The target is bacterial thioredoxin.

Target sequence: MIEFTDDNFDREVIKSDKPVLVDFWAEWCAPCRMISPIIEEIAKEYEGKIKVGKLNVETYPDIASRYSIMSIPTLLIFKDGKVEDQIIGTVPKKKIKKKLESL

Starting nanobody, numbered sequentially along the chain: QVQLVESGGGSVQPGGSLRLSCVVSGYTSSIKDMGWFRQVPGKGLEWVSGIITSNGDTYYADSVKGRFTISQDNAKNTVYLQMNSLKPEDTAMYYCAATDDLVVSLRGYKYWGKGTQVTVSS

Structure prediction before any mutation:
Amino acid sequence: MIEFTDDNFDREVIKSDKPVLVDFWAEWCAPCRMISPIIEEIAKEYEGKIKVGKLNVETYPDIASRYSIMSIPTLLIFKDGKVEDQIIGTVPKKKIKKKLESL
Amino acid sequence: QVQLVESGGGSVQPGGSLRLSCVVSGYTSSIKDMGWFRQVPGKGLEWVSGIITSNGDTYYADSVKGRFTISQDNAKNTVYLQMNSLKPEDTAMYYCAATDDLVVSLRGYKYWGKGTQVTVSS
């Protein structure tokens, strides 16, 4: 699972030739920590098909602001450098997979 | 209306222990996520610990891991922070915070207590 940063976001997310799932989180966010294992499972299941990574909103607040992240956890799904879908809050793994498979 | 009341603060010498309590009243069944924050005068809030009240999962800031333990007693609508091996740098006003969602606003937690002072000094 990739850590997205100010230095790699353009290369790893915007210029990706695969869809990208970005998990916006922070250390103080207990619900964010609760879904982290689910996101890691998805990363393994979609390896080679979908790039999956995390972005810490405290460390990289400018990226969070760019995409109007108002609460966490928030998952953004990028395709061809644009936000294709979002999931706010905690949801079952099945719901995340449905959105990824409808791409 | 949800209200949070902290207690258990006080003065201790370095190496001492304190147990903070946060009693939740009002629509307590709606609370899903609770945490402790602290503030030194003239500085910003620092997150200390959090708990997901439905499943009991706990999380800690690196600065307190191994020294502090968060726990809950659902029958009493209370969350605790056991603070051991206290250091002068733990001196702060400690606040309990809560939200009724499994999502947290970047503007901050929804419900806050008034705080309880912890002072660690010789």

All structures here are computed, and each outcome is a prediction drawn from the modelled interface rather than a measurement.

If I52D is tested, it should come out far behind the baseline, which is the starting nanobody. I52 sits in binder CDR2 and rests against A30, P31 and M34 on a target helix. With aspartate there, the complex can no longer be modelled reliably. These target residues are nonpolar, so a carboxylate probably gives up water without finding a partner in return.

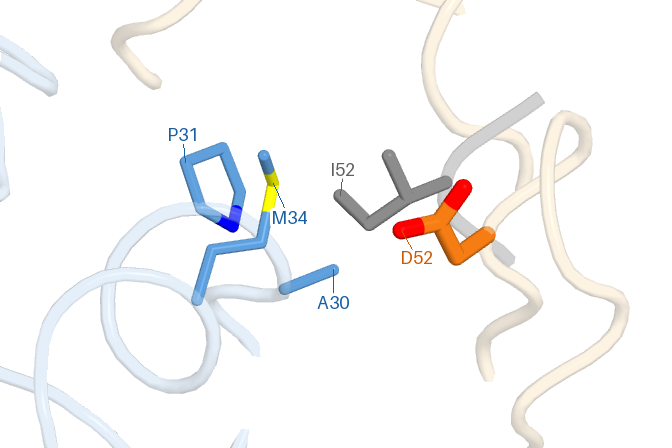
I52D beside target A30, P31 and M34, with the old side chain in gray, the new one in orange and target residues in blue. These views use one predicted model apiece and draw its polar contacts as dashes; the discussion ignores those that don't recur across predictions.

With L102K, predicted binding to the target drops sharply. L102, in binder CDR3, lies against target P31 and T90, whereas the lysine variant has no dependable placement. Lysine keeps a hydrocarbon stretch but ends in a charge, which likely fits poorly beside the proline ring.

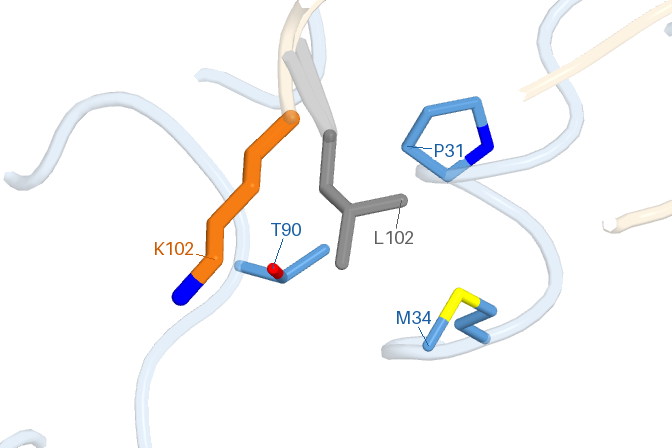
L102K with target P31, M34 and T90.

Judged against the baseline, the V104N variant's modelled hold on the target is much looser. V104 in binder CDR3 touches target W28 and P31, and its backbone hydrogen-bonds to the backbone of target I72. The variant yields no trustworthy complex. Asparagine is similar in size and could in principle keep the backbone bond, so the likely problem is a polar amide between two nonpolar rings.

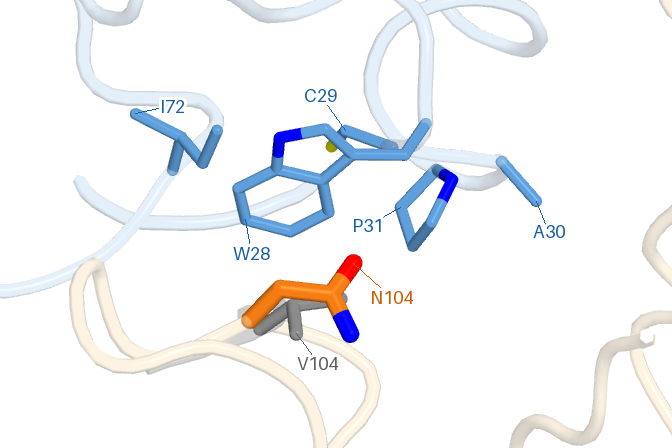
V104N among target W28, C29, A30, P31 and I72.

Y109S is expected to finish well behind the baseline. Binder Y109, late in CDR3, leans on target W28, and with serine in its place the nanobody's position becomes uncertain. Serine retains a hydroxyl but has neither the reach nor the flat surface of tyrosine, which suggests that the ring's contact with the tryptophan matters.

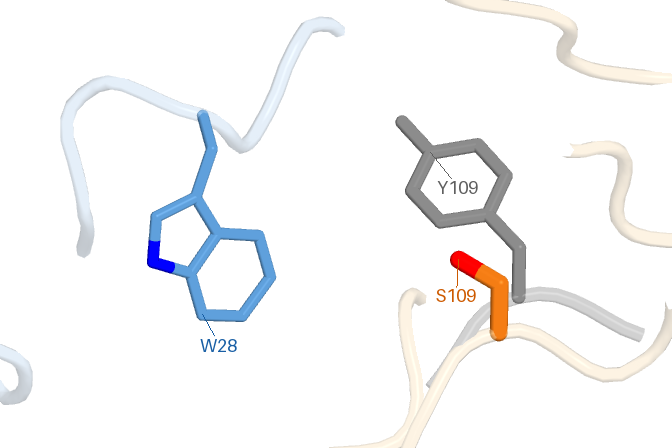
Y109S next to target W28.

For S105Y, computed binding falls steeply. S105 in binder CDR3 only grazes target W28, M70 and S71, yet the tyrosine variant fails to settle into a credible complex. Its neighbours, binder V104 and L106, both make backbone hydrogen bonds to the target. A large ring between them may crowd this closely fitted stretch, so light contact need not mean spare room.

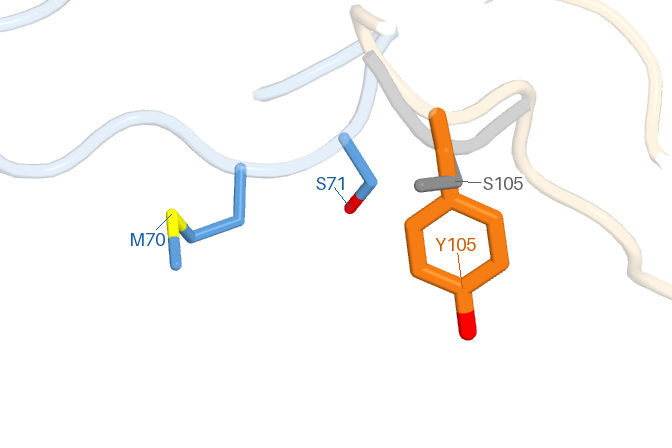
S105Y beside target M70 and S71.

The Y109N variant's predicted grip is far weaker than the baseline's. The binder again gives up the tyrosine that meets target W28, and no reliable arrangement emerges. Asparagine is longer than serine and has a planar amide, but that small polar group seems a poor substitute for an aromatic ring.

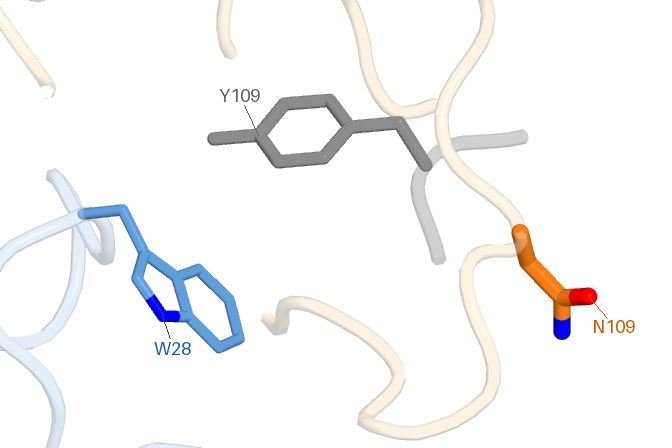
Y109N next to target W28.

In a test, K32L should trail the baseline by a wide margin. K32 in binder CDR1 has no consistent contact with the target, but the leucine variant still cannot be placed with confidence. The contacts do not explain this result. An indirect effect on the shape of the binder's loops is possible.

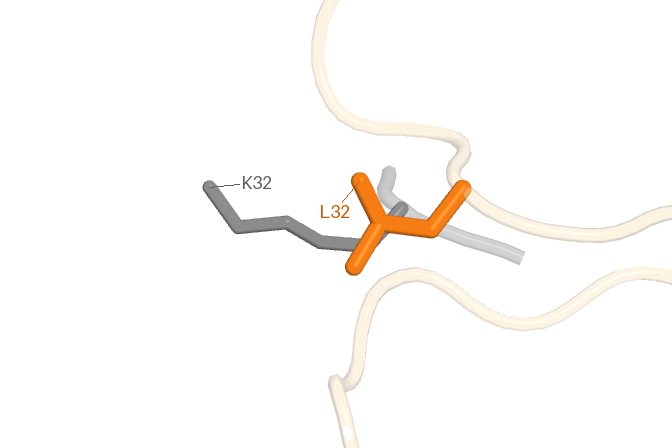
K32L, with no target residue near enough to be drawn.

Given D33S, predicted binding drops. D33 in binder CDR1 sits against target P31, while serine only brushes A30 and P31. The complex remains modelled, and the loss is plain but smaller than those so far. Serine may be too short to fill this site or support the nearby loops, though the contacts alone do not establish the cause.

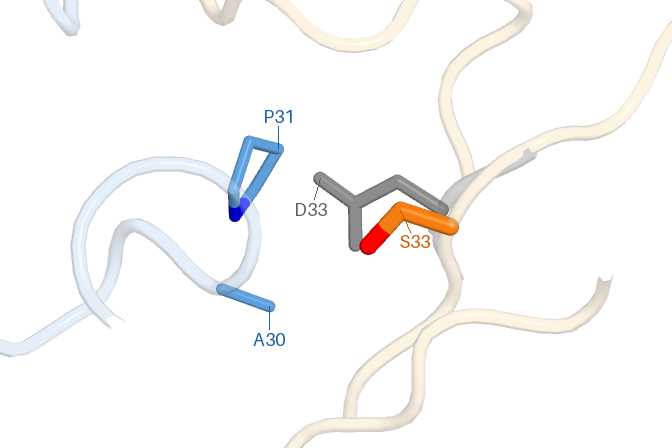
D33S beside target A30 and P31.

Relative to the baseline, V104W is modelled as holding the target much more loosely. The binder's valine fits against target W28 and P31, whereas tryptophan leaves no convincing bound arrangement. Nonpolar character alone is evidently insufficient. The indole is probably too large for the space and may push the loop away from its backbone bond with target I72.

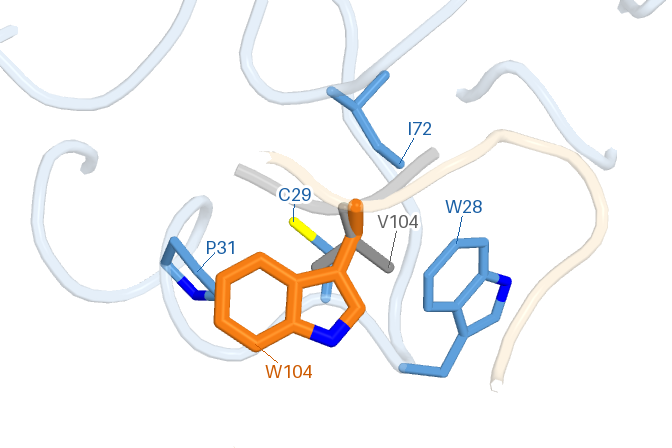
V104W among target W28, C29, P31 and I72.

L106Y should, if tested, land far below the baseline. L106 in binder CDR3 nestles among target W28, I69, M70 and I72, and its backbone hydrogen-bonds to that of M70. With tyrosine, the predicted placement is unreliable. This hydrophobic hollow appears to suit a branched aliphatic side chain better than a longer, rigid ring with a polar tip.

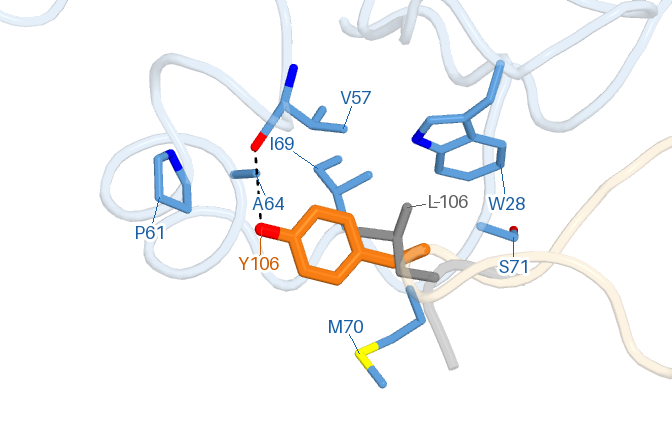
L106Y with target W28, V57, P61, A64, I69, M70 and S71.

With L106N, modelled binding declines heavily. The binder's leucine contacts with target W28, I69, M70 and I72 give way to a complex too uncertain to interpret. Asparagine has roughly the branching shape of leucine, so this result points to polarity as the difficulty. Taken with L106Y, it suggests that both shape and hydrophobicity count.

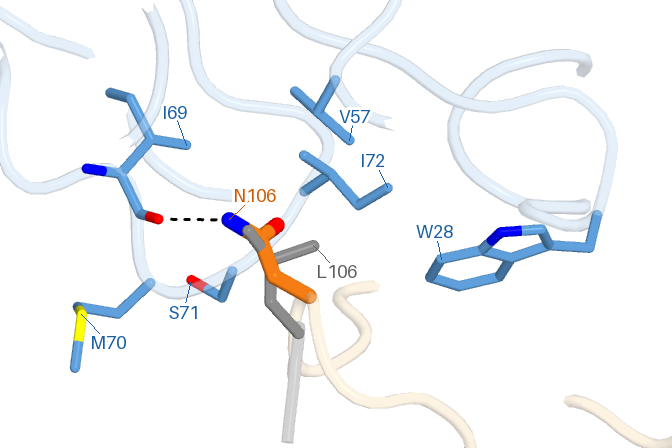
L106N among target W28, V57, I69, M70, S71 and I72.

The I52T variant's computed hold is much looser than that of the baseline. Threonine keeps the beta branch of binder I52 and adds no charge, yet no dependable complex forms. It is shorter and carries a hydroxyl, so it probably covers target A30, P31 and M34 less well. Both substitutions at this position are consistent with a need for nonpolar bulk.

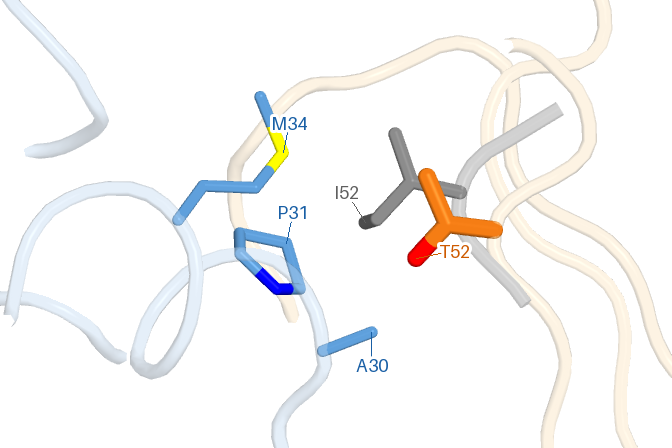
I52T beside target A30, P31 and M34.

Y109K is predicted to come out a long way behind the baseline. Lysine has the length to reach target W28, and a cation can interact favorably with an indole, but the variant finds no secure placement. Serine, asparagine and lysine all fall short at this binder position, and the simplest inference is that the tyrosine ring is hard to replace.

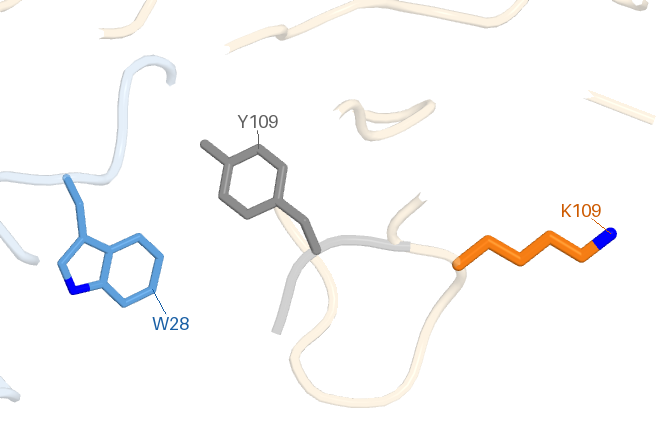
Y109K near target W28, with the variant laid onto the baseline's pose.

Given L102E, expected binding falls substantially. Glutamate replaces the binder leucine that touches target P31 and T90, and the bound position becomes unclear. Since lysine also fares badly here, the sign of the charge is unlikely to be the issue. The site seems to prefer an uncharged, nonpolar side chain.

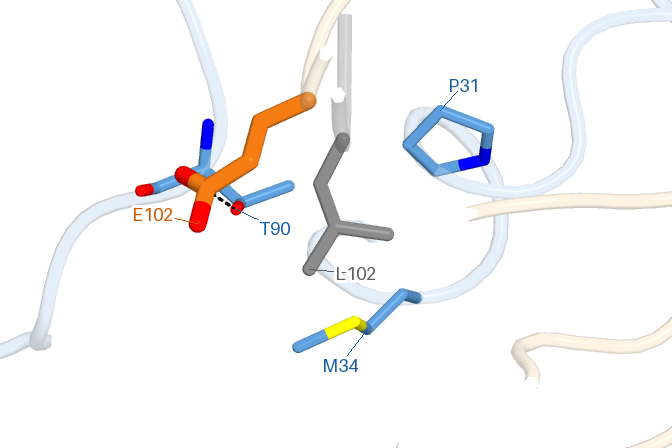
L102E with target P31, M34 and T90.

Judged against the baseline, the V104I variant's predicted hold on the target is firmer. Binder I104 keeps valine's contacts with target W28 and P31, along with the backbone hydrogen bond to I72, and it also reaches C29. One extra carbon plausibly fills a small gap while preserving the branched, nonpolar character that asparagine and tryptophan each depart from. V104I is carried forward as the new baseline.

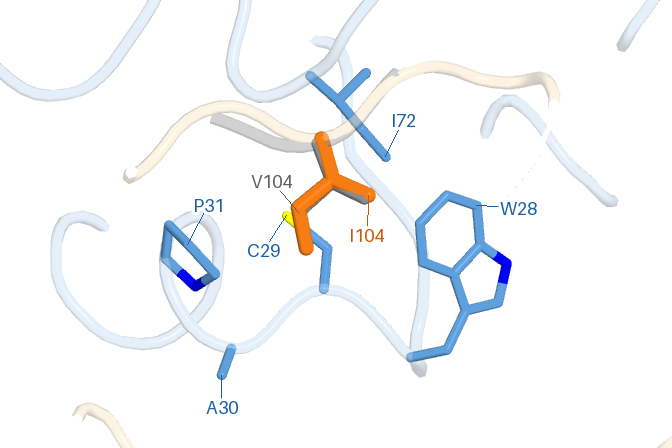
V104I among target W28, C29, A30, P31 and I72.

If Y59Q is tested on this background, it should come out far behind the baseline. Y59 in binder CDR2 lies against A30 and R33 of the target helix, and with glutamine the complex is no longer well defined. Glutamine can still form hydrogen bonds, but it probably cannot replace the broad ring face presented to the alanine and the long arginine side chain.

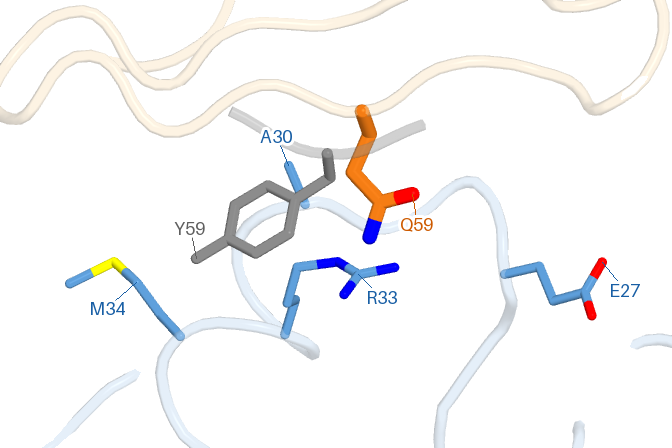
Y59Q with target E27, A30, R33 and M34.

With D33N, predicted binding rises markedly. Binder D33 rests on target P31, whereas asparagine touches A30 and P31 only lightly, and binder V103 also loses its contact with target I72. These contacts do not explain the gain, especially as serine makes similar light contacts and fares worse. Asparagine may help by removing a charge near a nonpolar surface while keeping aspartate's size and shape, which serine does not keep. D33N joins V104I in the baseline.

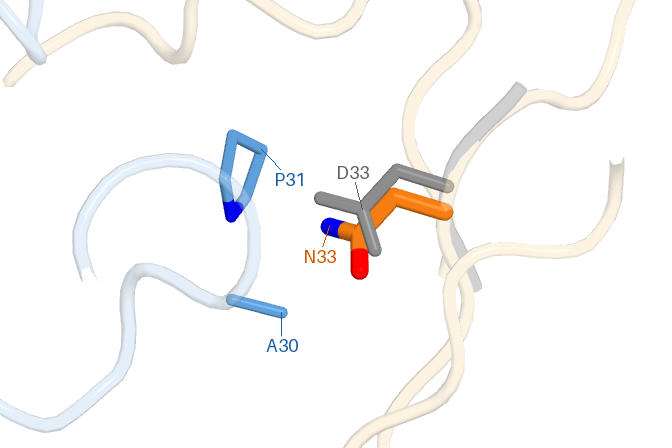
D33N beside target A30 and P31.

Against this baseline, the L106S variant's modelled grip is far looser. Binder L106 now sits among target V57, I69, M70 and I72, still with its backbone bond to M70. The serine variant has no reliable placement. A small polar side chain likely leaves the hollow unfilled, in line with the preference for leucine over both tyrosine and asparagine.

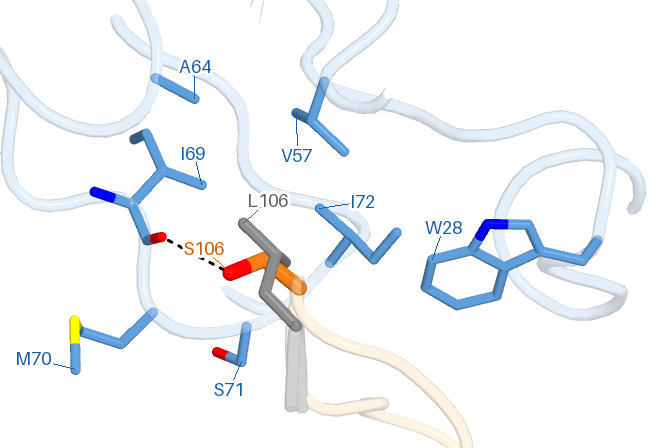
L106S with target W28, V57, A64, I69, M70, S71 and I72.

The best design overall is the D33N+V104I variant. Its interface is modelled with confidence, and it is predicted to bind far better than the starting nanobody.

Final sequence: QVQLVESGGGSVQPGGSLRLSCVVSGYTSSIKNMGWFRQVPGKGLEWVSGIITSNGDTYYADSVKGRFTISQDNAKNTVYLQMNSLKPEDTAMYYCAATDDLVISLRGYKYWGKGTQVTVSS

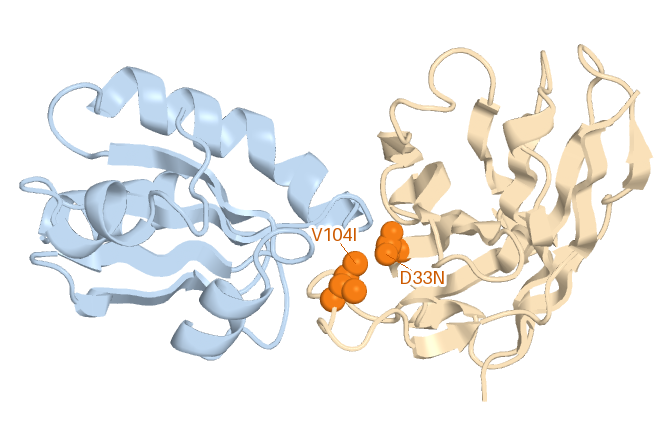
The whole final complex, with the target in pale blue, the binder in pale orange and the side chains that differ from the start as orange spheres.

The predictions favor a binder that covers the mostly nonpolar surface around target W28 and P31 and pairs its CDR3 backbone with the target loop at M70 and I72. Binder positions 104 and 106 supply those backbone bonds, and both do best with branched aliphatic side chains. Isoleucine at 104 fits against target W28, C29 and P31, while leucine at 106 occupies the hollow formed by V57, I69, M70 and I72. Between them, the small S105 is preferred to tyrosine.

Around this core, the models favor nonpolar side chains at binder L102, against target P31, and at binder I52, against A30, P31 and M34. They favor tyrosine at binder 59, which meets target A30, R33 and M34, and at binder 109, which in the final design both touches target W28 and hydrogen-bonds to its backbone. Binder framework residues F37 and W47 also contact that tryptophan, and binder V103 meets target S71 and G89, though none of these is varied. At binder 33, neutral asparagine is preferred to aspartate and serine.

The changes to avoid, by these predictions, are charged or polar side chains at binder 52, 102, 104 and 106, large rings at 104 through 106, and loss of the tyrosine ring at 59 or 109. Binder K32 is also best kept, despite having no steady target contact. The predicted gains come from conservative mutations that adjust size or charge while staying close to the original side chain's shape.